Q: The target is protein kinase C delta type-like, from Hyloidea.

Target sequence: MPCSTHVLLGLEYLSCGDLDQLLQSKGRLDVNSTRFYAAEMVCGIQHLHAKGIIHRDLKPENILVAETGHVKITDFGLALENMHGDRTATDHAGTEGYIAPEMDAGEEYNAAVDWFSFGVIINKMITGEREYKPKLFNESTSGAKNIILQSDSCNFSQ

Starting binder: QSLSAEEQAEQPIEILELVDEFLEEYEELIEEFEDDEDEEEREEEIGELLEEFIRKLIRLQRESQ

Here is the predicted structure of the unmutated complex.
């Protein structure tokens, strides 16, 4: 009898895999699953931000998924600390495709960069492909900027 | 509010409502383009929905400070 399924407890977060592995296996998630994982990530991200932490490298590979379906945010190697109030940073970090446009541009940024990355993850979960490109454009180090009109404030209404 | 009156449910509930709103709009958008073969236009509109969603998240983030 596997009461000692906890025999795998020492491996429990390795055996659960990550969201990228889940998406590779399923292609994409339905709305209800997306909503569930999104809720788990929101709670985690807000917890970090309340502590003054900006993760800066949110992506599916860094979202561990337990057998229960709960998630855990991992890999804080690029995180910034003491980011409270109106504090901003300008250094570059993260993974291509998930980096907020203002960070890519070398502009001042704050915790909103994690919400940008979260939005890209949501898109990948629901559509199955990270084809969030503003239209068609050829990549360059500076060419990924402003995929989202709102990385600064408002598009035209400003 | 009564649901959000719980101490542990301050800003997460508002963000989850934004997620729900985005997902509902996404489903409506997909239905709207169900008979349309223009995937480039659909992808552009999905991108605009995502942009608006992120903007709302950023605004809420500022309010929680």
């Amino acid at each position: 009898m596997p009461c000692s399924t906890h025999v795998l407890l020492g491996l429990e977060y390795l055996s659960c895999g990550d969201l990228d592995q889940l998406l590779q296996s399923k292609g994409r998630l339905d709305v209800n699953s997306t909503r569930f994982y999104a809720a788990e990530m929101v709670c985690g991200i807000q917890h970090l931000h309340a502590k003054g932490i900006i993760h800066r490298d949110l992506k599916p590979e860094n979202i561990l998924v337990a057998e229960t379906g709960h998630v855990k945010i991992t890999d804080f190697g690029l995180a910034l600390e003491n980011m409270h109030g109106d504090r901003t940073a300008t250094d570059h970090a993260g993974t291509e495709g998930y980096i907020a446009p203002e960070m890519d541009a070398g502009e001042e940024y704050n915790a909103a960069v994690d919400w940008f990355s979260f939005g890209v993850i949501i898109n990948k979960m629901i559509t199955g492909e990270r084809e969030y490109k503003p239209k068609l454009f050829n990549e360059s180090t500076s060419g990924a900027k402003n995929i989202i009109l709102q990385s600064d404030s408002c598009n035209f209404s400003q | 509010q009564s649901l959000s009156a719980e101490e542990q449910a301050e800003q997460p509930i508002e963000i989850l409502e934004l997620v729900d709103e985005f997902l509902e709009e996404y489903e409506e958008l997909i239905e709207e383009f169900e008979d349309d073969e223009d995937e480039e236009e659909r992808e552009e509109e999905i991108g605009e929905l995502l942009e608006e969603f992120i903007r709302k998240l950023i605004r809420l983030q500022r309010e929680s400070q």

A: All structures and binding changes discussed here are computed predictions, not measurements.

Q: Gln61, in the binder's second helix, hydrogen-bonds to target Trp115 and rests against it. Does Gln61Met make a better or worse binder?

A: Neither; predicted binding stays comparable. Methionine keeps the contact without the hydrogen bond, suggesting that bond is dispensable. The parent sequence stays.

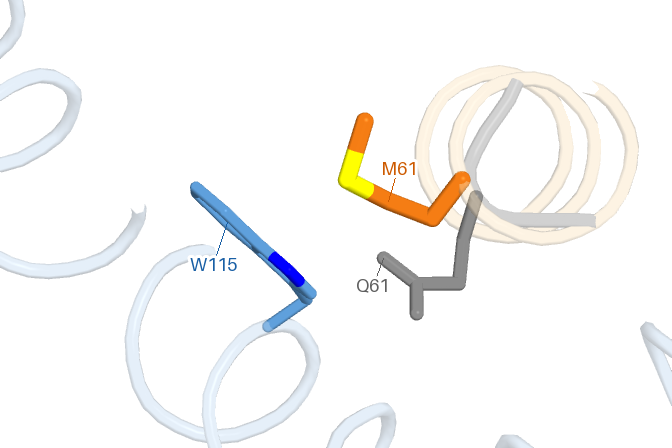
Gln61Met beside target Trp115, with old side chains gray, new ones orange and target residues blue. In every panel, a dashed line is a polar contact in that particular model; a bond that most other predictions lack is treated as absent in the text.

Q: Glu43, in the second helix, has no steady target contact. Does binding get worse or better with Glu43Arg?

A: Most likely neither. Arginine forms a salt bridge with target Glu129, but that is not enough for it to be kept.

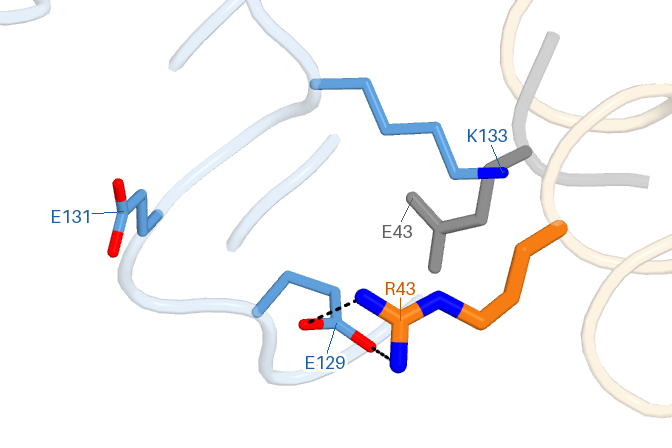
Glu43Arg near target Glu129.

Q: Arg55, on the same helix, also lacks a steady partner. Does Arg55Tyr weaken or strengthen the grip?

A: The predicted grip is essentially unchanged. Tyrosine only grazes target Ile148, probably burying little surface.

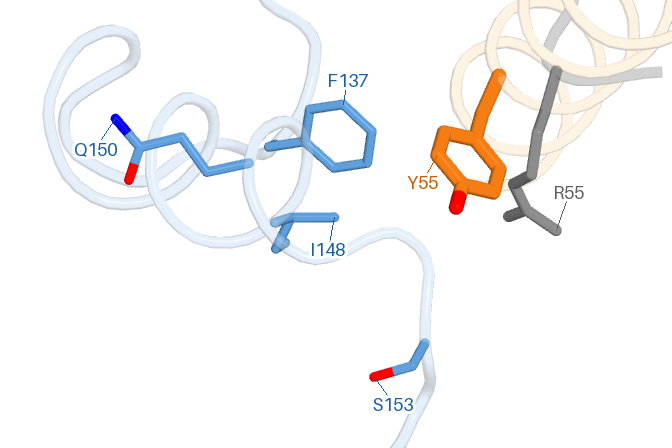
Arg55Tyr near target Phe137 and Ile148.

Q: Nearby Glu51 brushes target Tyr132. Is Glu51Lys a better or worse binder?

A: Comparable, by prediction. The binder shifts, its Lys51 pairs with target Glu139 and its Leu23 reaches target Ile126, with no net benefit.

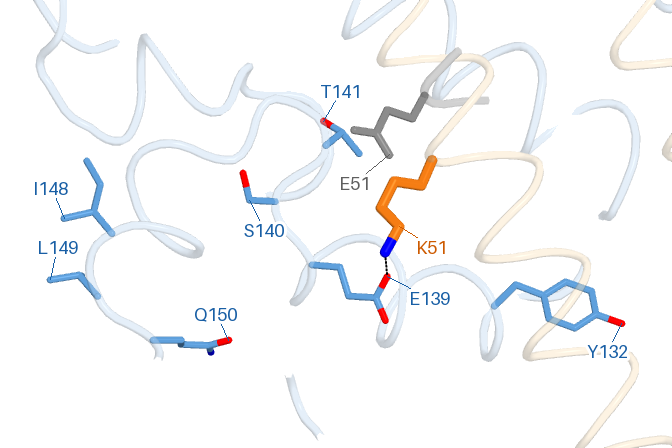
Glu51Lys near target Tyr132 and Glu139.

Q: Tyr26, in the first helix, lies against target Ile126. Does binding get worse or better with Tyr26Ile/Glu51Leu?

A: Most likely neither. Isoleucine retains the Ile126 contact, so a ring seems unnecessary, while leucine skims target Ser142. The binder shifts, trading other contacts, and the parent sequence stays.

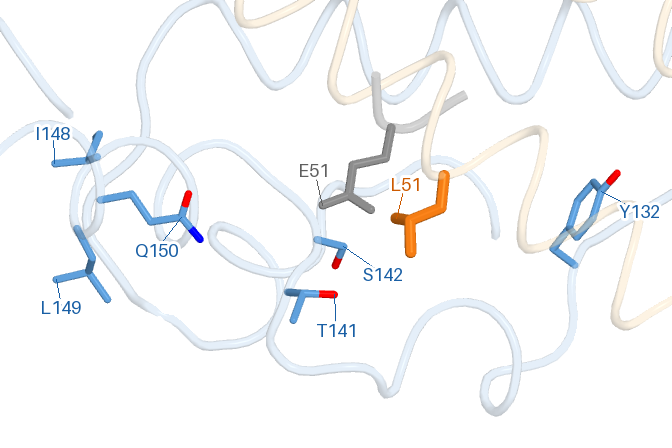
Glu51Leu near target Tyr132 and Ser142.

Q: In the first helix, Leu23 nestles against target Val31, Thr34 and Arg35, and Glu27 against Val31. Does Leu23Ile/Glu27Lys weaken or strengthen the grip?

A: It is predicted to weaken it, and no reliable binding position emerges. Isoleucine may fit poorly, or lysine may be repelled by nearby target arginines; the effects cannot be separated.

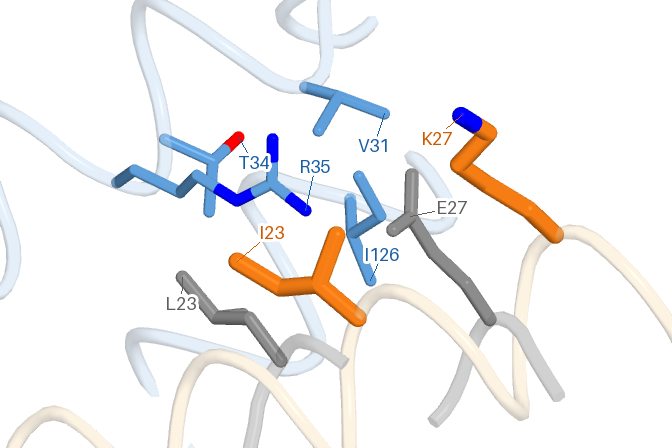
Leu23Ile/Glu27Lys by target Val31, Thr34 and Arg35.

Q: Back at Gln61, the partner of target Trp115, does Gln61Val make a better or worse binder?

A: A better one, by prediction, and it becomes the parent sequence. The binder shifts, with valine against Trp115. Since methionine brought no gain, compact shape may matter more than hydrophobicity alone.

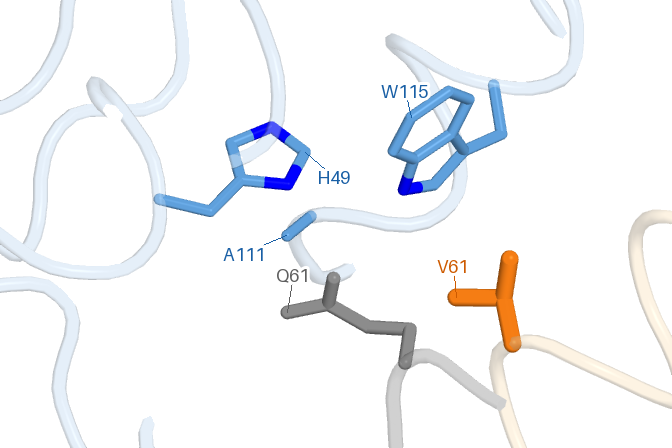
Gln61Val beside target Trp115.

Q: Ser2, in the opening loop, has no steady contact, while the backbone of second-helix Gly47 hydrogen-bonds to target Tyr132. Does binding get worse or better with Ser2Pro/Gly47Glu?

A: Most likely neither. The binder shifts, neither new residue holds a contact, and its Glu51 leaves target Leu136. The lost interactions appear minor.

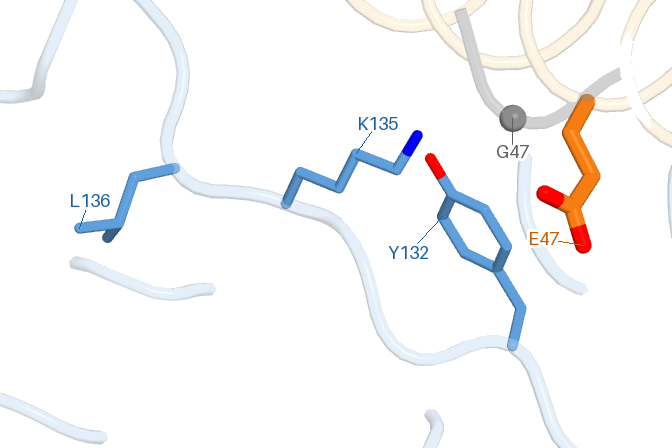
Gly47Glu near target Tyr132.

Q: First-helix Ile15 touches target Trp115, and Leu23 sits among target Val31, Thr34, Arg35 and Ile126. Does Ile15Trp/Leu23Ser weaken or strengthen the grip?

A: It sharply weakens the predicted grip, leaving the binder's placement uncertain. Tryptophan may crowd its site, and serine probably cannot fill leucine's space; either could be responsible.

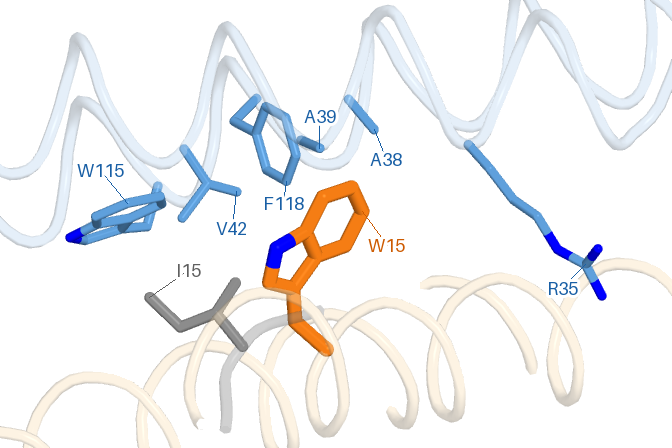
Ile15Trp near target Val42, Trp115 and Phe118.

Q: Tyr26 now rests on target Ile126 and Thr127 and hydrogen-bonds to the Ile126 backbone; Glu43 has no steady partner. Is Tyr26Val/Glu43Lys a better or worse binder?

A: A better one, as modelled, and the new parent sequence. Valine keeps Ile126, and lysine forms a salt bridge with target Glu129. The binder shifts: its Ile46 meets target Thr127, and its Phe22 trades target Ile126 for Asn123. Arginine made that bridge earlier without benefit, so the smaller residue at 26 may contribute, but neither substitution is isolated.

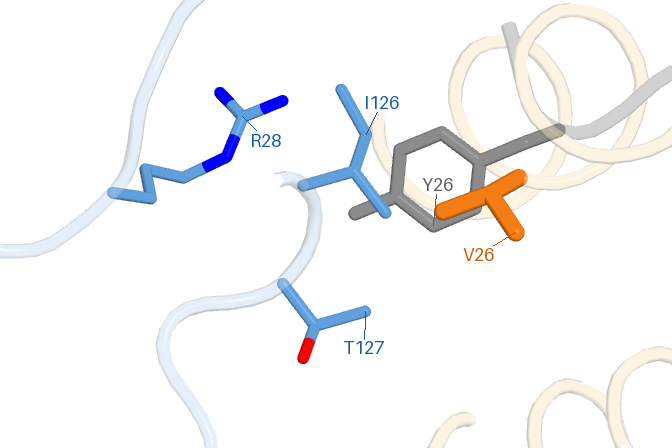
Tyr26Val near target Ile126 and Thr127.

Q: Gly47 now just grazes target Tyr132. Does binding get worse or better with Gly47Glu alone?

A: Most likely neither. Glutamate lies against Tyr132 and binder Ile54 reaches target Leu136, yet the extra contact earns nothing, and glycine stays.

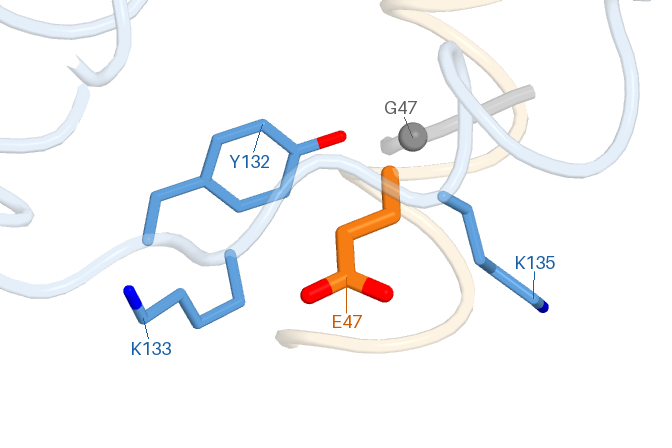
Gly47Glu beside target Tyr132.

Q: First-helix Leu16 covers target Ala38 and Ala39; second-helix Ile58 meets target Ala112, Trp115 and Phe116. Does Leu16Phe/Ile58Pro weaken or strengthen the grip?

A: It greatly weakens it, by prediction. Phenylalanine keeps only Ala39, proline scarcely reaches Ala112, and the shifted binder loses its Gln11 hydrogen bond to target Gln46. Proline may distort the helix, though phenylalanine could share the blame.

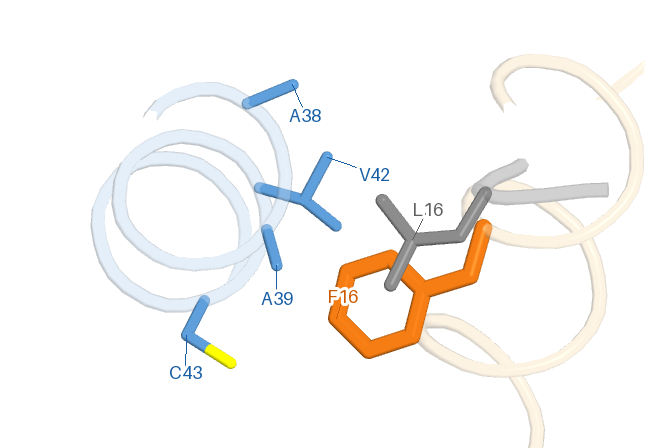
Leu16Phe by target Ala38 and Ala39.

Q: Glu51 brushes target Leu136, and Leu57, further along, presses on target Trp115 and Phe118. Is Glu51Lys/Leu57Phe a better or worse binder?

A: A much worse one, as computed, with no dependable placement. Glu51Lys was tolerated in an earlier parent sequence, so suspicion falls on phenylalanine crowding the two target rings.

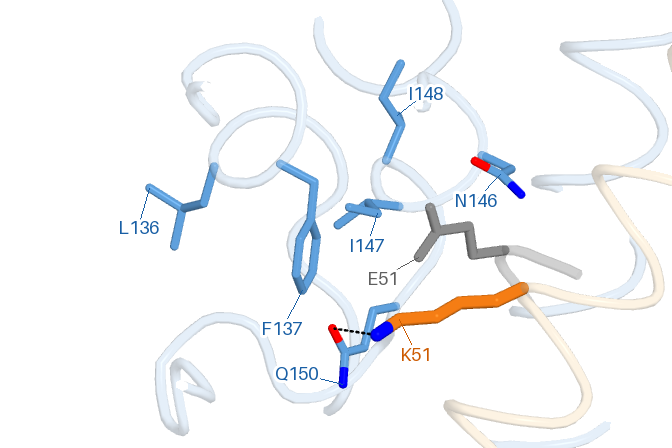
Glu51Lys near target Leu136 and Phe137.

Q: Leu16 covers the two target alanines, and first-helix Phe22 lies on target Ile122 and Asn123. Does binding get worse or better with Leu16Phe/Phe22Ile?

A: Worse, most likely. Phe16 contacts target Ala39, Val42 and Cys43, but Ile22 finds no steady partner. The shift also brings binder Arg42 near target Arg28, a like charge. Losing the ring at 22 is one plausible cause.

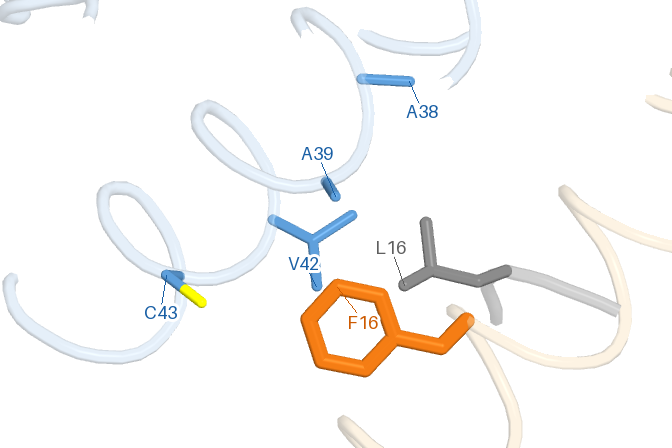
Leu16Phe by target Ala39, Val42 and Cys43.

Q: Does Phe22Leu alone, at that Ile122 and Asn123 patch, weaken or strengthen the grip?

A: It severely weakens the predicted grip. Leucine only skims target Ile122 and Ile126, and as the binder moves, its Ile46 and Leu50 lose target Thr127 and Tyr132. The ring's reach and broad face seem to seat both helices.

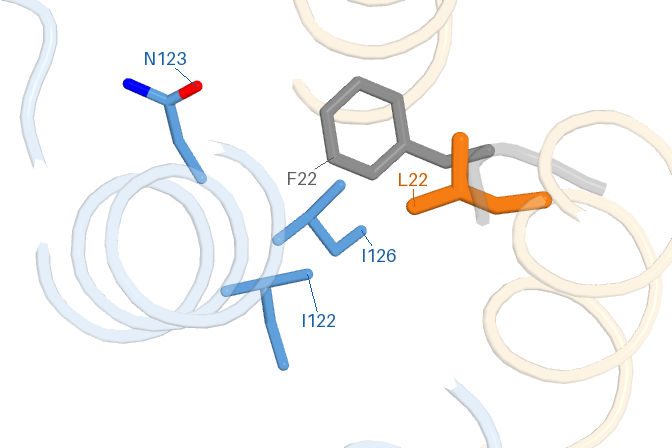
Phe22Leu by target Ile122, Asn123 and Ile126.

Q: First-helix Asp20 forms a salt bridge with target Arg35, which Leu23 also touches, along with Val31, Thr34 and Ile126. Is Asp20Asn/Leu23Glu a better or worse binder?

A: A far worse one, by prediction, without a trustworthy placement. Asparagine removes the bridge's negative charge, and glutamate puts a charge in a largely nonpolar site. Either could hurt.

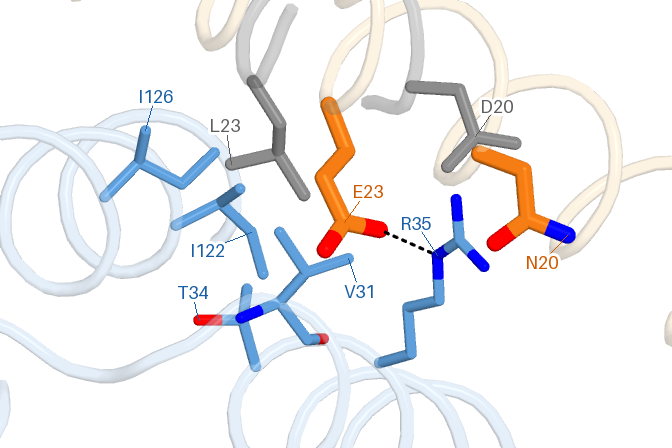
Asp20Asn/Leu23Glu near target Val31, Arg35 and Ile126.

Q: Ile15 spans target Val42 and Trp115. Does binding get worse or better with Ile15Val?

A: Much worse, most likely. Valine keeps Val42 but loses Trp115. One carbon smaller, it appears too short to span both.

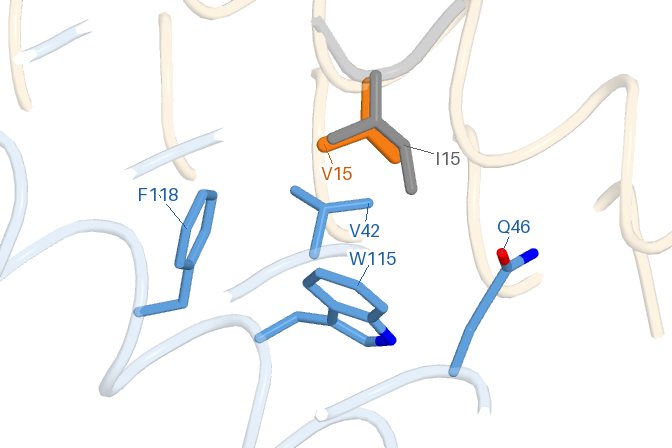
Ile15Val between target Val42 and Trp115.

Q: First-helix Pro12 rests on target Gln46, and Glu51 brushes target Leu136. Does Pro12Ala/Glu51Ala weaken or strengthen the grip?

A: It is predicted to strengthen it, and both are kept. Ala12 lightly touches target Val42 and Gln46, Ala51 settles on target Phe137, and binder Gln8 gains a backbone hydrogen bond with Gln46. Removing proline may regularize the helix, and a small nonpolar residue may suit Phe137; their shares are unknown.

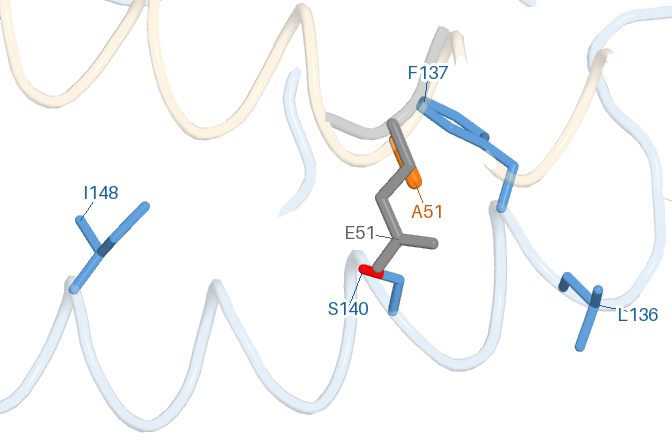
Glu51Ala by target Leu136 and Phe137.

Q: Which design is best overall?

A: That last variant, carrying Pro12Ala/Tyr26Val/Glu43Lys/Glu51Ala/Gln61Val, is predicted to bind far better than the starting design.

Final binder: QSLSAEEQAEQAIEILELVDEFLEEVEELIEEFEDDEDEEERKEEIGELLAEFIRKLIRLVRESQ

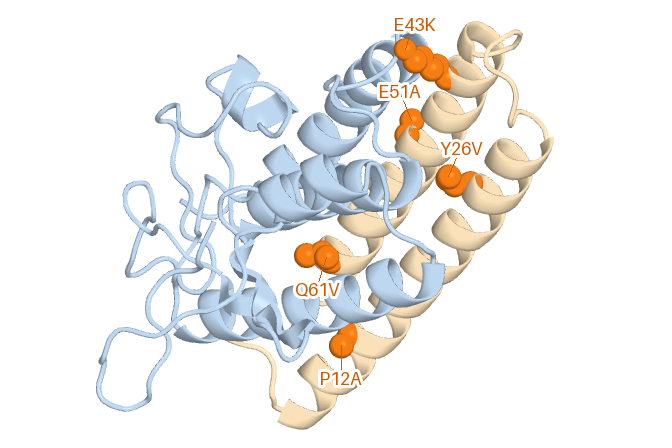
The final complex, with the target pale blue, the binder pale orange and substituted side chains as orange spheres.

Q: What does this target want from a binder?

A: The predictions favor two helices presenting closely fitted hydrophobic side chains. The clearest needs are binder Ile15, spanning target Val42 and Trp115, and an aromatic ring at binder position 22, against target Ile122 and Asn123. Variants with paired substitutions also support keeping binder Leu23 by target Val31, and binder Leu57 and Ile58 by target Trp115.

Elsewhere they favor compact residues: Val61 on target Trp115 and, with less certain individual credit, Ala12, Val26 and Ala51. Binder Asp20, Glu27 and Lys43 complement target Arg35, Arg28 and Glu129, although new salt bridges alone brought no gain.

The predictions argue against shortening binder residue 15 or removing the ring at 22. More tentatively, they disfavor bulky rings at 15, 16 or 57, polar residues at 23, and proline within the second helix.